Student: Which surface of the DUF5675 family protein from Helicobacter pylori does this nanobody cover?

Target: MSKLMILKINRIKQNSKFTSGRFELLDNGQVIQNGATLELGLGECIANGEYSIKWYFSPKNKLFVPLLYSDTLDQNRYIEIHVGNTTKDTQGCILIGKYPTGNGDSIGESRLALYELQFNTKFHEFKVIIS

Starting nanobody: QVQLQESGGGLVQPGGSLRLSCTASESYSGILFTGWYRQISGKERELVARILNVVGLEDYSDSVKGRFTITRDNTKNTVYLQMNSLKRGDTAVYYCNAIYGHNRELEEIWGQGTQVTVSS

The predicted pose of the binder on its target:
């Protein structure tokens, strides 16, 4: 069996302004990290499905972040999992945080959640499942 | 290319202490993640302790929690493993491991290992 970790994102609320969800990072079936996600609204999100990642150095943030790709999502679209608290911080990327805030239209502790993702994955590649 | 050099291994009695050092050959400003692993004779290499360099997130295997401490000295490009209350079961070759960024790519590197022997 592959030892590849899986990041499951469950989209929970979606409207014209935002998409909010929860994530779990699984290592061999065991949840080792969880938190919240935030994306743009309906019609501006990448499709549900399975994605691979590679670690990509974001020049803006000076950080290595997961860059998603699949048969239907070209890596040159630069859809990342990265830091941000509101939809103003993204043009299509998935924001990661420790918990939802506001009326579900923002997330907290985004930078810490990303650092924890780096730590828990050891910068290894993983799969992302969005549902 | 970054190279890792371990030191501090040796022979120690049960209950004793040792401090292992892992020094990077280049500035650690590109080193993102550092860890200590060990290989007990006849077993697979296992994680002992790890640290995410930028923020100091750290973790330990259950077998060493409370006895071992990982620390980093940024001014010396060195990561330490302080090993207290050593037991015969801690006898192993200890390896330093790092992940560093170079030219927007990540690389994982390993040291050559240092022997720790706990015996009376």
């Amino acid at each position: 069996m592959s030892k590849l970790m899986i990041l499951k994102i469950n989209r929970i609320k979606q409207n014209s302004k935002f998409t909010s969800g929860r994530f779990e990072l699984l290592d061999n079936g065991q949840v080792i990290q969880n938190g919240a996600t935030l994306e743009l609204g309906l019609g501006e999100c990448i499709a549900n499905g399975e994605y691979s990642i590679k670690w990509y150095f974001s020049p803006k943030n000076k950080l290595f972040v997961p860059l998603l790709y699949s048969d239907t999502l070209d890596q040159n679209r630069y859809i990342e999992i990265h830091v941000g608290n509101t939809t103003k911080d993204t043009q299509g990327c998935i924001l990661i945080g420790k918990y939802p805030t506001g009326n579900g239209d923002s997330i907290g502790e985004s930078r810490l959640a990303l650092y924890e993702l780096q730590f828990n994955t050891k910068f290894h590649e993983f799969k992302v499942i969005i549902s | 290319q970054v190279q890792l050099q371990e030191s501090g291994g040796g022979l120690v009695q049960p209950g004793g202490s040792l401090r292992l050092s892992c020094t990077a050959s280049e500035s650690y400003s590109g080193i993102l993640f550092t860890g200590w692993y060990r290989q007990i004779s006849g077993k697979e290499r296992e994680l002992v302790a790890r640290i995410l360099n930028v923020v100091g997130l750290e973790d330990y295997s259950d077998s060493v929690k409370g006895r071992f401490t990982i620390t980093r000295d940024n001014t010396k490009n060195t990561v330490y493993l302080q090993m207290n209350s050593l037991k015969r079961g801690d006898t192993a070759v200890y390896y330093c491991n790092a992940i560093y960024g170079h030219n927007r790519e990540l690389e994982e590197i390993w040291g050559q290992g240092t022997q720790v022997t706990v015996s009376s």

Tutor: A largely aromatic one. The target offers helical Y115 and F119, strand residues W55, F57 and F64, and loop residues K122 and F123. Nanobody numbering runs sequentially along the chain. Every structure and binding outcome here is computed, not measured.

Student: Each trial mutates the reference, the best nanobody so far. The first makes V54Y and L57F in CDR2. V54 touches target Y115, and L57 touches target Y115, E116 and F119. What happens?

Tutor: A predicted loss. Y54 reaches target L63 and hydrogen-bonds to Q118, while the new phenylalanine meets target L112, Y115 and F119. Nanobody R50 loses its hydrogen bond to the target's F119 backbone, so the rings may displace the loop.

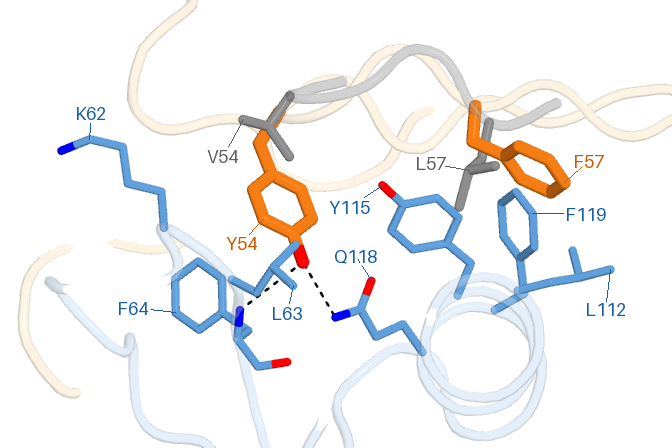
V54Y and L57F near target Y115, Q118 and F119, with the old binder laid onto the new pose, old side chains gray, new ones orange and target residues blue. These views use one predicted model apiece and draw its polar contacts as dashes; the text follows the consensus of the predictions, so the two can differ.

Student: What about G101N and E105R in CDR3? Both original residues only graze target F64.

Tutor: They are predicted to improve binding, and this becomes the reference. N101 now rests against F64, while R105 remains peripheral. Filling space beside that ring may help, though neither mutation is tested alone. The gain comes even though nanobody Y37 and N97 lose hydrogen bonds to target K122.

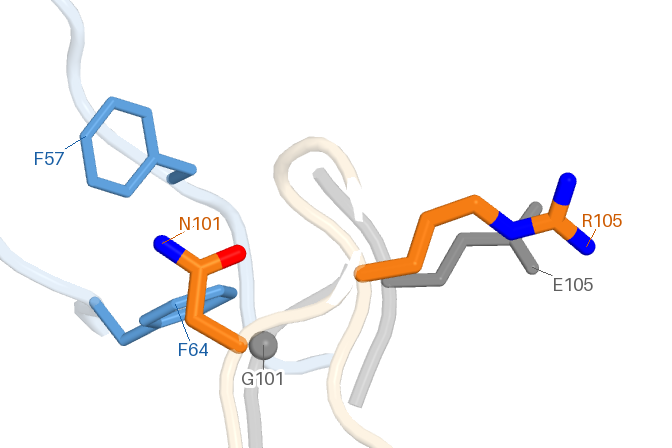
G101N and E105R beside target F57 and F64.

Student: Next come N101F and R104D. N101 lies against target F64, and R104 against target F57.

Tutor: The pair is predicted to impair binding. F101 keeps the F64 contact and the hydrogen bonds to target K122 return, but D104 has no lasting partner. Aspartate is probably too short to cover the target's F57 ring.

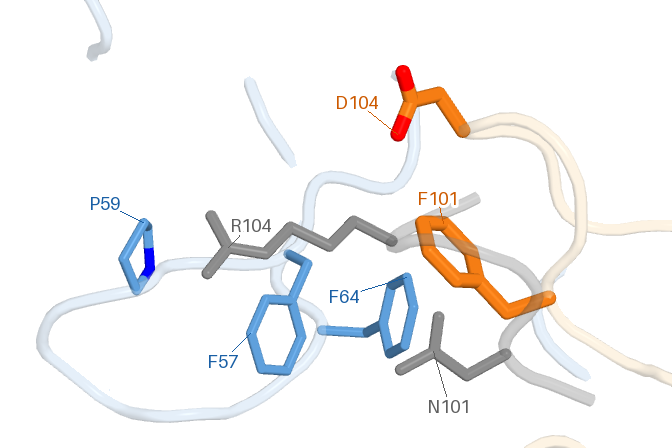
N101F and R104D near target F57, P59 and F64.

Student: And R104L with E108Y? R104 contacts target F57, while E108, also in CDR3, now just brushes target H124.

Tutor: This gives a predicted loss. L104 still meets target F57, and Y108 hydrogen-bonds to the target's F123 backbone. The contacts don't explain the decline.

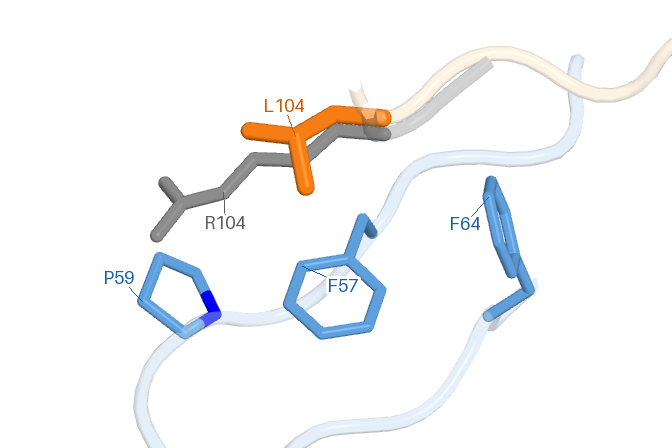
R104L beside target F57, P59 and F64.

Student: Take I51P, L52E and E108N. In CDR2, I51 skims target F119 and L52 nestles against Y115, F119 and F123. E108 is at the edge of target H124.

Tutor: The predicted loss is large, and the nanobody sits differently. P51 and E52 make no consistent contact, while N108 lands on target Y115. Burying a charge among aromatic rings is probably costly, and proline may distort the backbone.

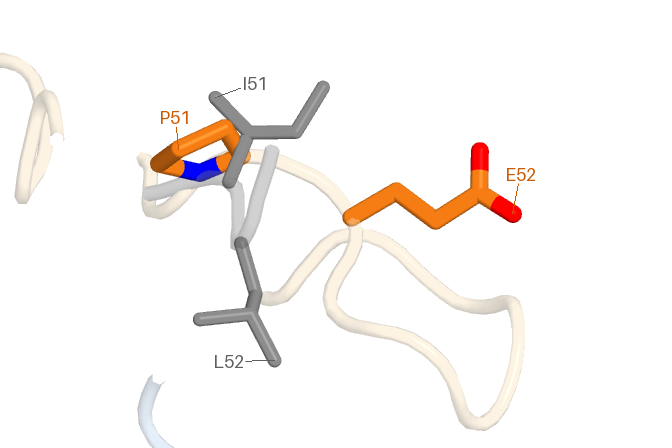
I51P and L52E, with the old binder laid onto the new pose and no target residue near enough to draw.

Student: How do R50W, N101V and R104L fare? R50 in CDR2 lies against target F119 and hydrogen-bonds to its backbone. N101 and R104 touch target F64 and F57, respectively.

Tutor: They are predicted to impair binding. V101 and L104 keep those partners, W50 meets target F119 and K122, and nanobody L47 also reaches K122. The backbone hydrogen bond is gone, however, and extra packing may not make up for it.

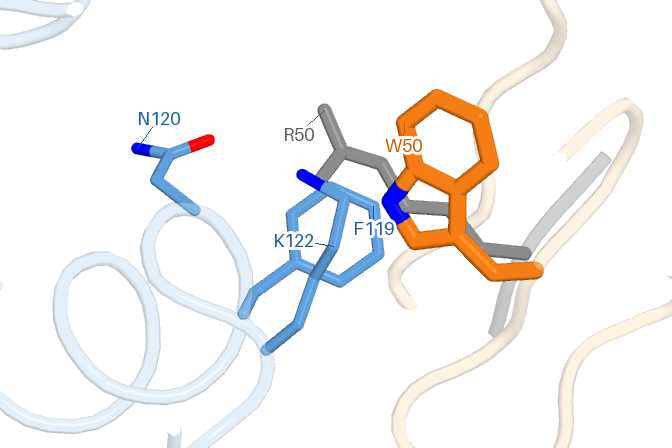
R50W near target F119, N120 and K122.

Student: What of L57Y and I99T? L57 currently touches target E116 and F119, and I99 in CDR3 touches target F123.

Tutor: A large predicted loss follows. Both contacts persist, and Y57 adds target Y115, so lost partners don't explain it. Tyrosine may fit the helix less well, or threonine may offer F123 too little nonpolar surface.

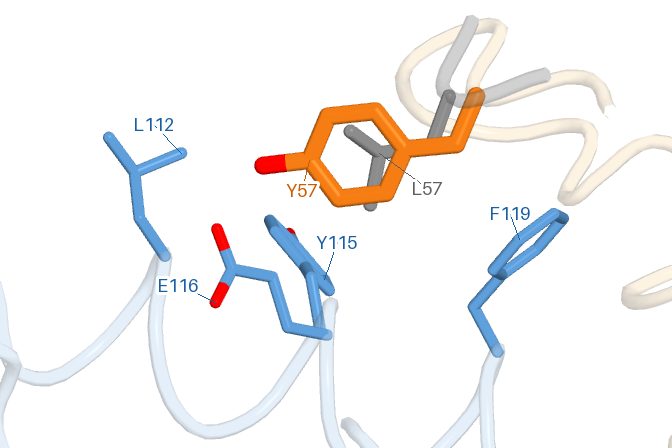
L57Y beside target L112, Y115, E116 and F119.

Student: Now L32R, L57N and L106F. L32 in CDR1 sits against target F64 and F123, L57 against target E116 and F119, and L106 in CDR3 against target W55, F64 and F123.

Tutor: Together they are predicted to impair binding severely, and the nanobody cannot be placed reliably. Charge, polarity and bulk arrive where leucines meet aromatic rings, and any of these could be responsible.

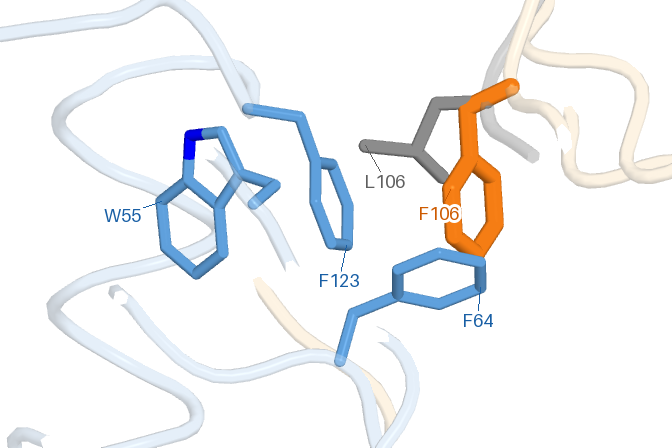
L106F near target W55, F64 and F123, with the variant laid onto the earlier design's pose.

Student: Suppose we make L32N and L52I. L32 contacts target F64 and F123, and L52 contacts Y115, F119 and F123.

Tutor: That brings a large predicted loss, with no dependable binding position. Asparagine puts a polar amide in a greasy spot, while isoleucine branches closer to the backbone than leucine. Either might spoil the fit around F123.

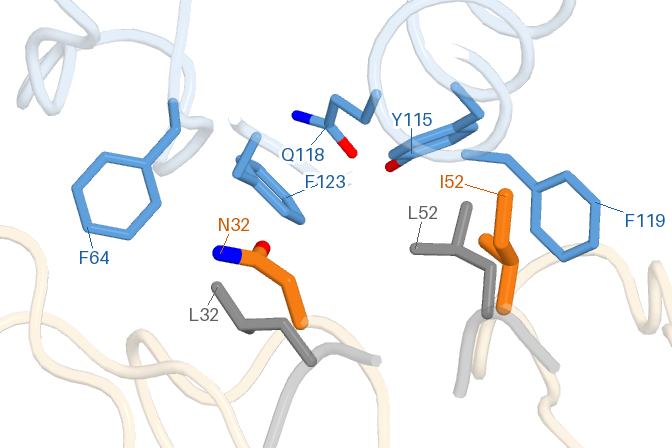
L32N and L52I among target F64, Y115, F119 and F123.

Student: In CDR3, what do I99F, N101L and R104Y do? The current residues touch target F123, F64 and F57, respectively.

Tutor: They are predicted to impair binding sharply, leaving the arrangement of the complex uncertain. The substitutions may crowd the loop against the target's rings, but no single one can be blamed.

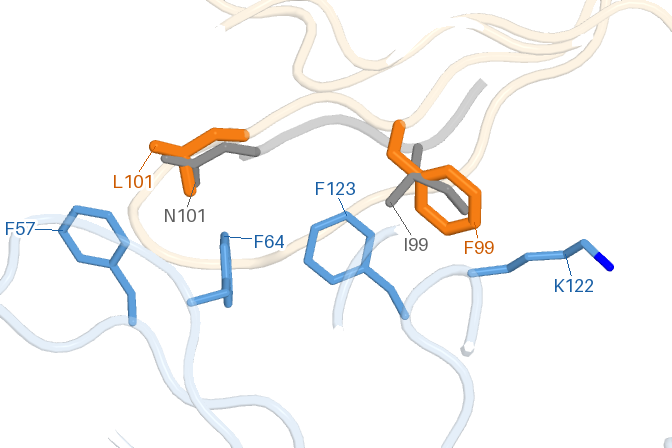
I99F and N101L near target F57, F64, K122 and F123.

Student: Then T34V and R104G. T34 in CDR1 has no regular target partner, and R104 leans on target F57.

Tutor: The result is a predicted loss. V34 stays out of contact, G104 only skims target F57 and F64, and nanobody R50 loses its backbone hydrogen bond. Glycine probably leaves the ring uncovered and loosens the loop.

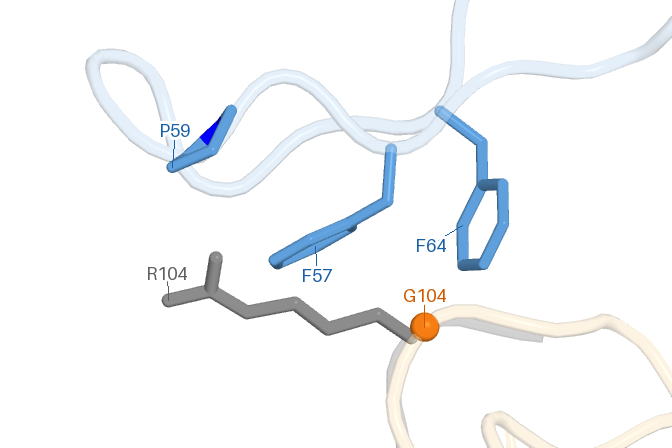
R104G near target F57, P59 and F64.

Student: How about I51V, L57P and R104I? I51 brushes target F119, L57 meets target E116 and F119, and R104 meets target F57.

Tutor: Here the predicted loss is large. All keep their partners, and nanobody Y37 and N97 regain hydrogen bonds to target K122. The contacts offer no explanation, though proline could strain CDR2.

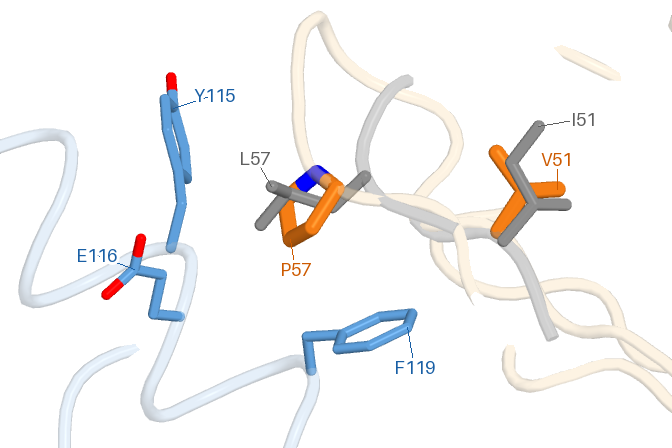
I51V and L57P near target Y115, E116 and F119.

Student: Consider V54A, V55I and R104Y. Both nanobody valines touch target Y115, and R104 touches target F57.

Tutor: This set is predicted to improve binding and becomes the reference. The partners are unchanged. A54 and I55 may fit around Y115 better, and Y104 offers ring-to-ring contact with target F57. Yet R104Y also appears in an earlier large predicted loss, so it cannot take the credit alone.

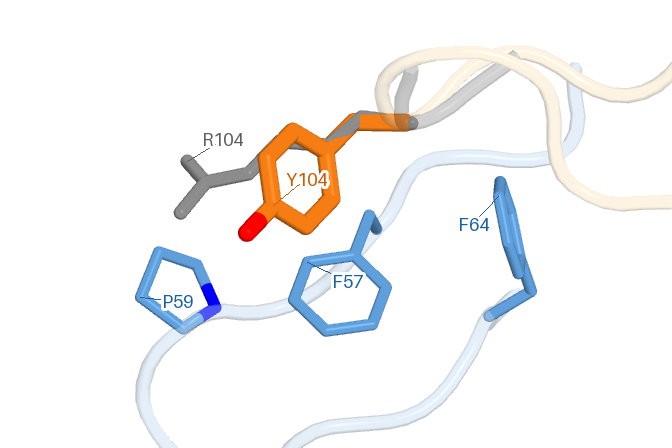
R104Y beside target F57, P59 and F64.

Student: From there, what about L52M and D59L in CDR2? L52 contacts target Y115, F119 and F123, and D59 contacts F119.

Tutor: A large predicted loss. L59 keeps F119, but M52 no longer reaches F123. Nanobody F33 gains target Q118, and nanobody R50 comes close to target K122. Those positive charges may repel, especially without the aspartate to offset them.

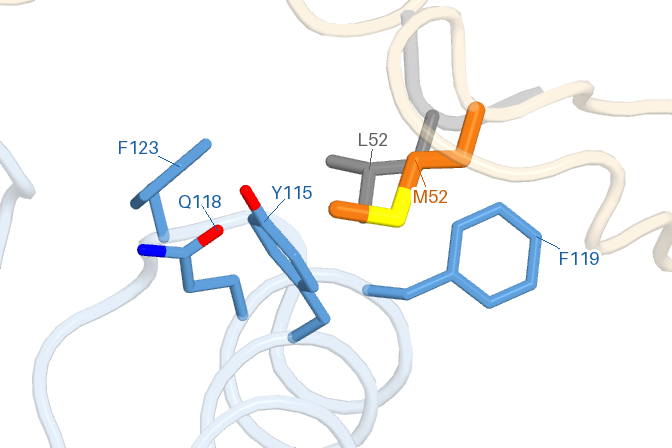
L52M among target Y115, Q118, F119 and F123.

Student: What happens with I51W, I55L and L57Q? I51 grazes target F119, I55 touches target Y115, and L57 touches target E116 and F119.

Tutor: They are predicted to impair binding greatly. L55 spreads across target Y115, E116 and F119, but W51 and Q57 only brush F119. Nanobody F33 loses target F119 and F123, and nanobody L52 loses Y115. The hydrogen bonds to target K122 return, apparently without compensating for that central packing.

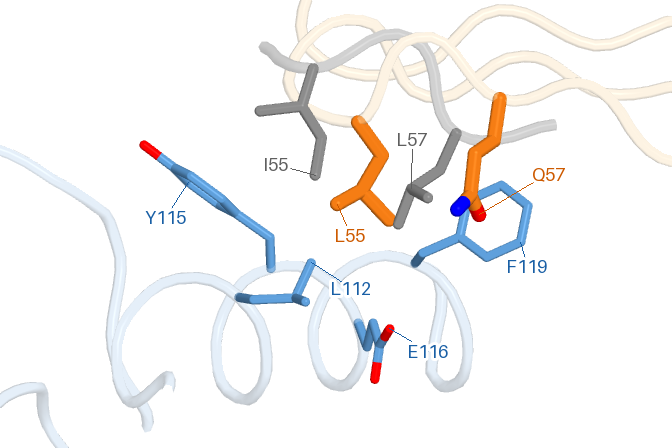
I55L and L57Q near target L112, Y115, E116 and F119.

Student: And L57E, R105Y and L106M? L57 meets target E116 and F119, R105 skims target F64, and L106 sits among target W55, F64 and F123.

Tutor: The predicted loss is large, and no trustworthy placement emerges. Glutamate could repel target E116, and flexible methionine may fill the aromatic cluster less well than leucine.

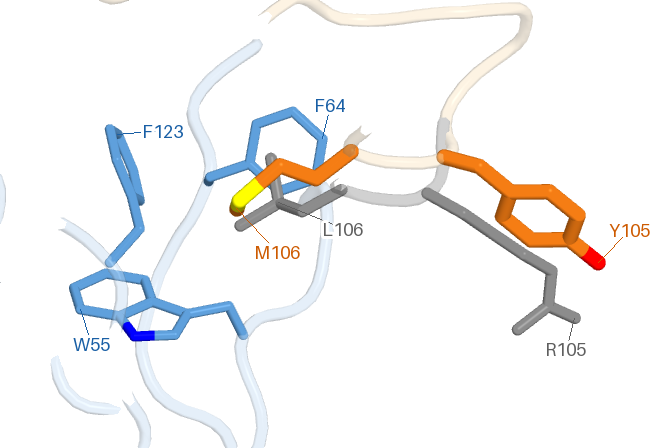
L106M among target W55, F64 and F123.

Student: Which design comes out best overall?

Tutor: The one carrying V54A, V55I, G101N, R104Y and E105R. It shows a predicted gain over the start and a confidently modelled interface, in which nanobody E108 hydrogen-bonds to target H124.

Final nanobody: QVQLQESGGGLVQPGGSLRLSCTASESYSGILFTGWYRQISGKERELVARILNAIGLEDYSDSVKGRFTITRDNTKNTVYLQMNSLKRGDTAVYYCNAIYNHNYRLEEIWGQGTQVTVSS

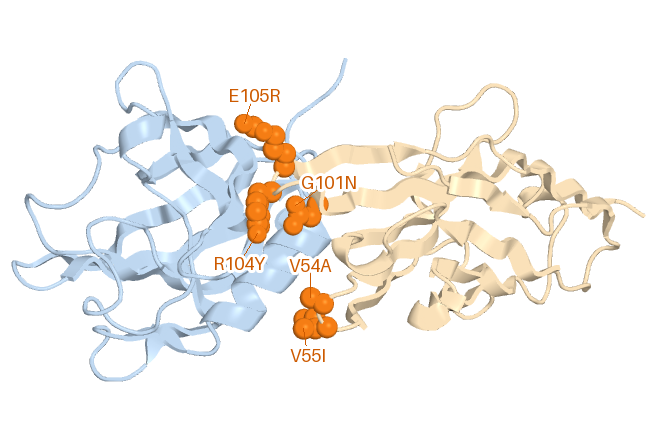
The whole final complex, with the target pale blue, the binder pale orange and side chains that differ from the start as orange spheres.

Student: So what does this target want from a binder?

Tutor: The predictions favor close nonpolar packing on its aromatic rings. Nanobody L32, F33, L52, I99 and L106 surround target F123, with L32 and L106 also covering F64. Along the target's helix, they favor compact aliphatic residues at nanobody 54, 55 and 57, with R50 bonding to the backbone and D59 retained. In CDR3, the preferred combination puts asparagine at 101 against target F64 and tyrosine at 104 against target F57, with R105 and E108 at the rim.

Since the mutations come in groups, individual preferences are tentative. Still, the predictions argue against replacing nanobody leucines 32, 52, 57 and 106, even with similar residues, and against proline in CDR2, hydrophobic replacements for N101, or very short residues at 104. They also disfavor trading central packing for hydrogen bonds to target K122.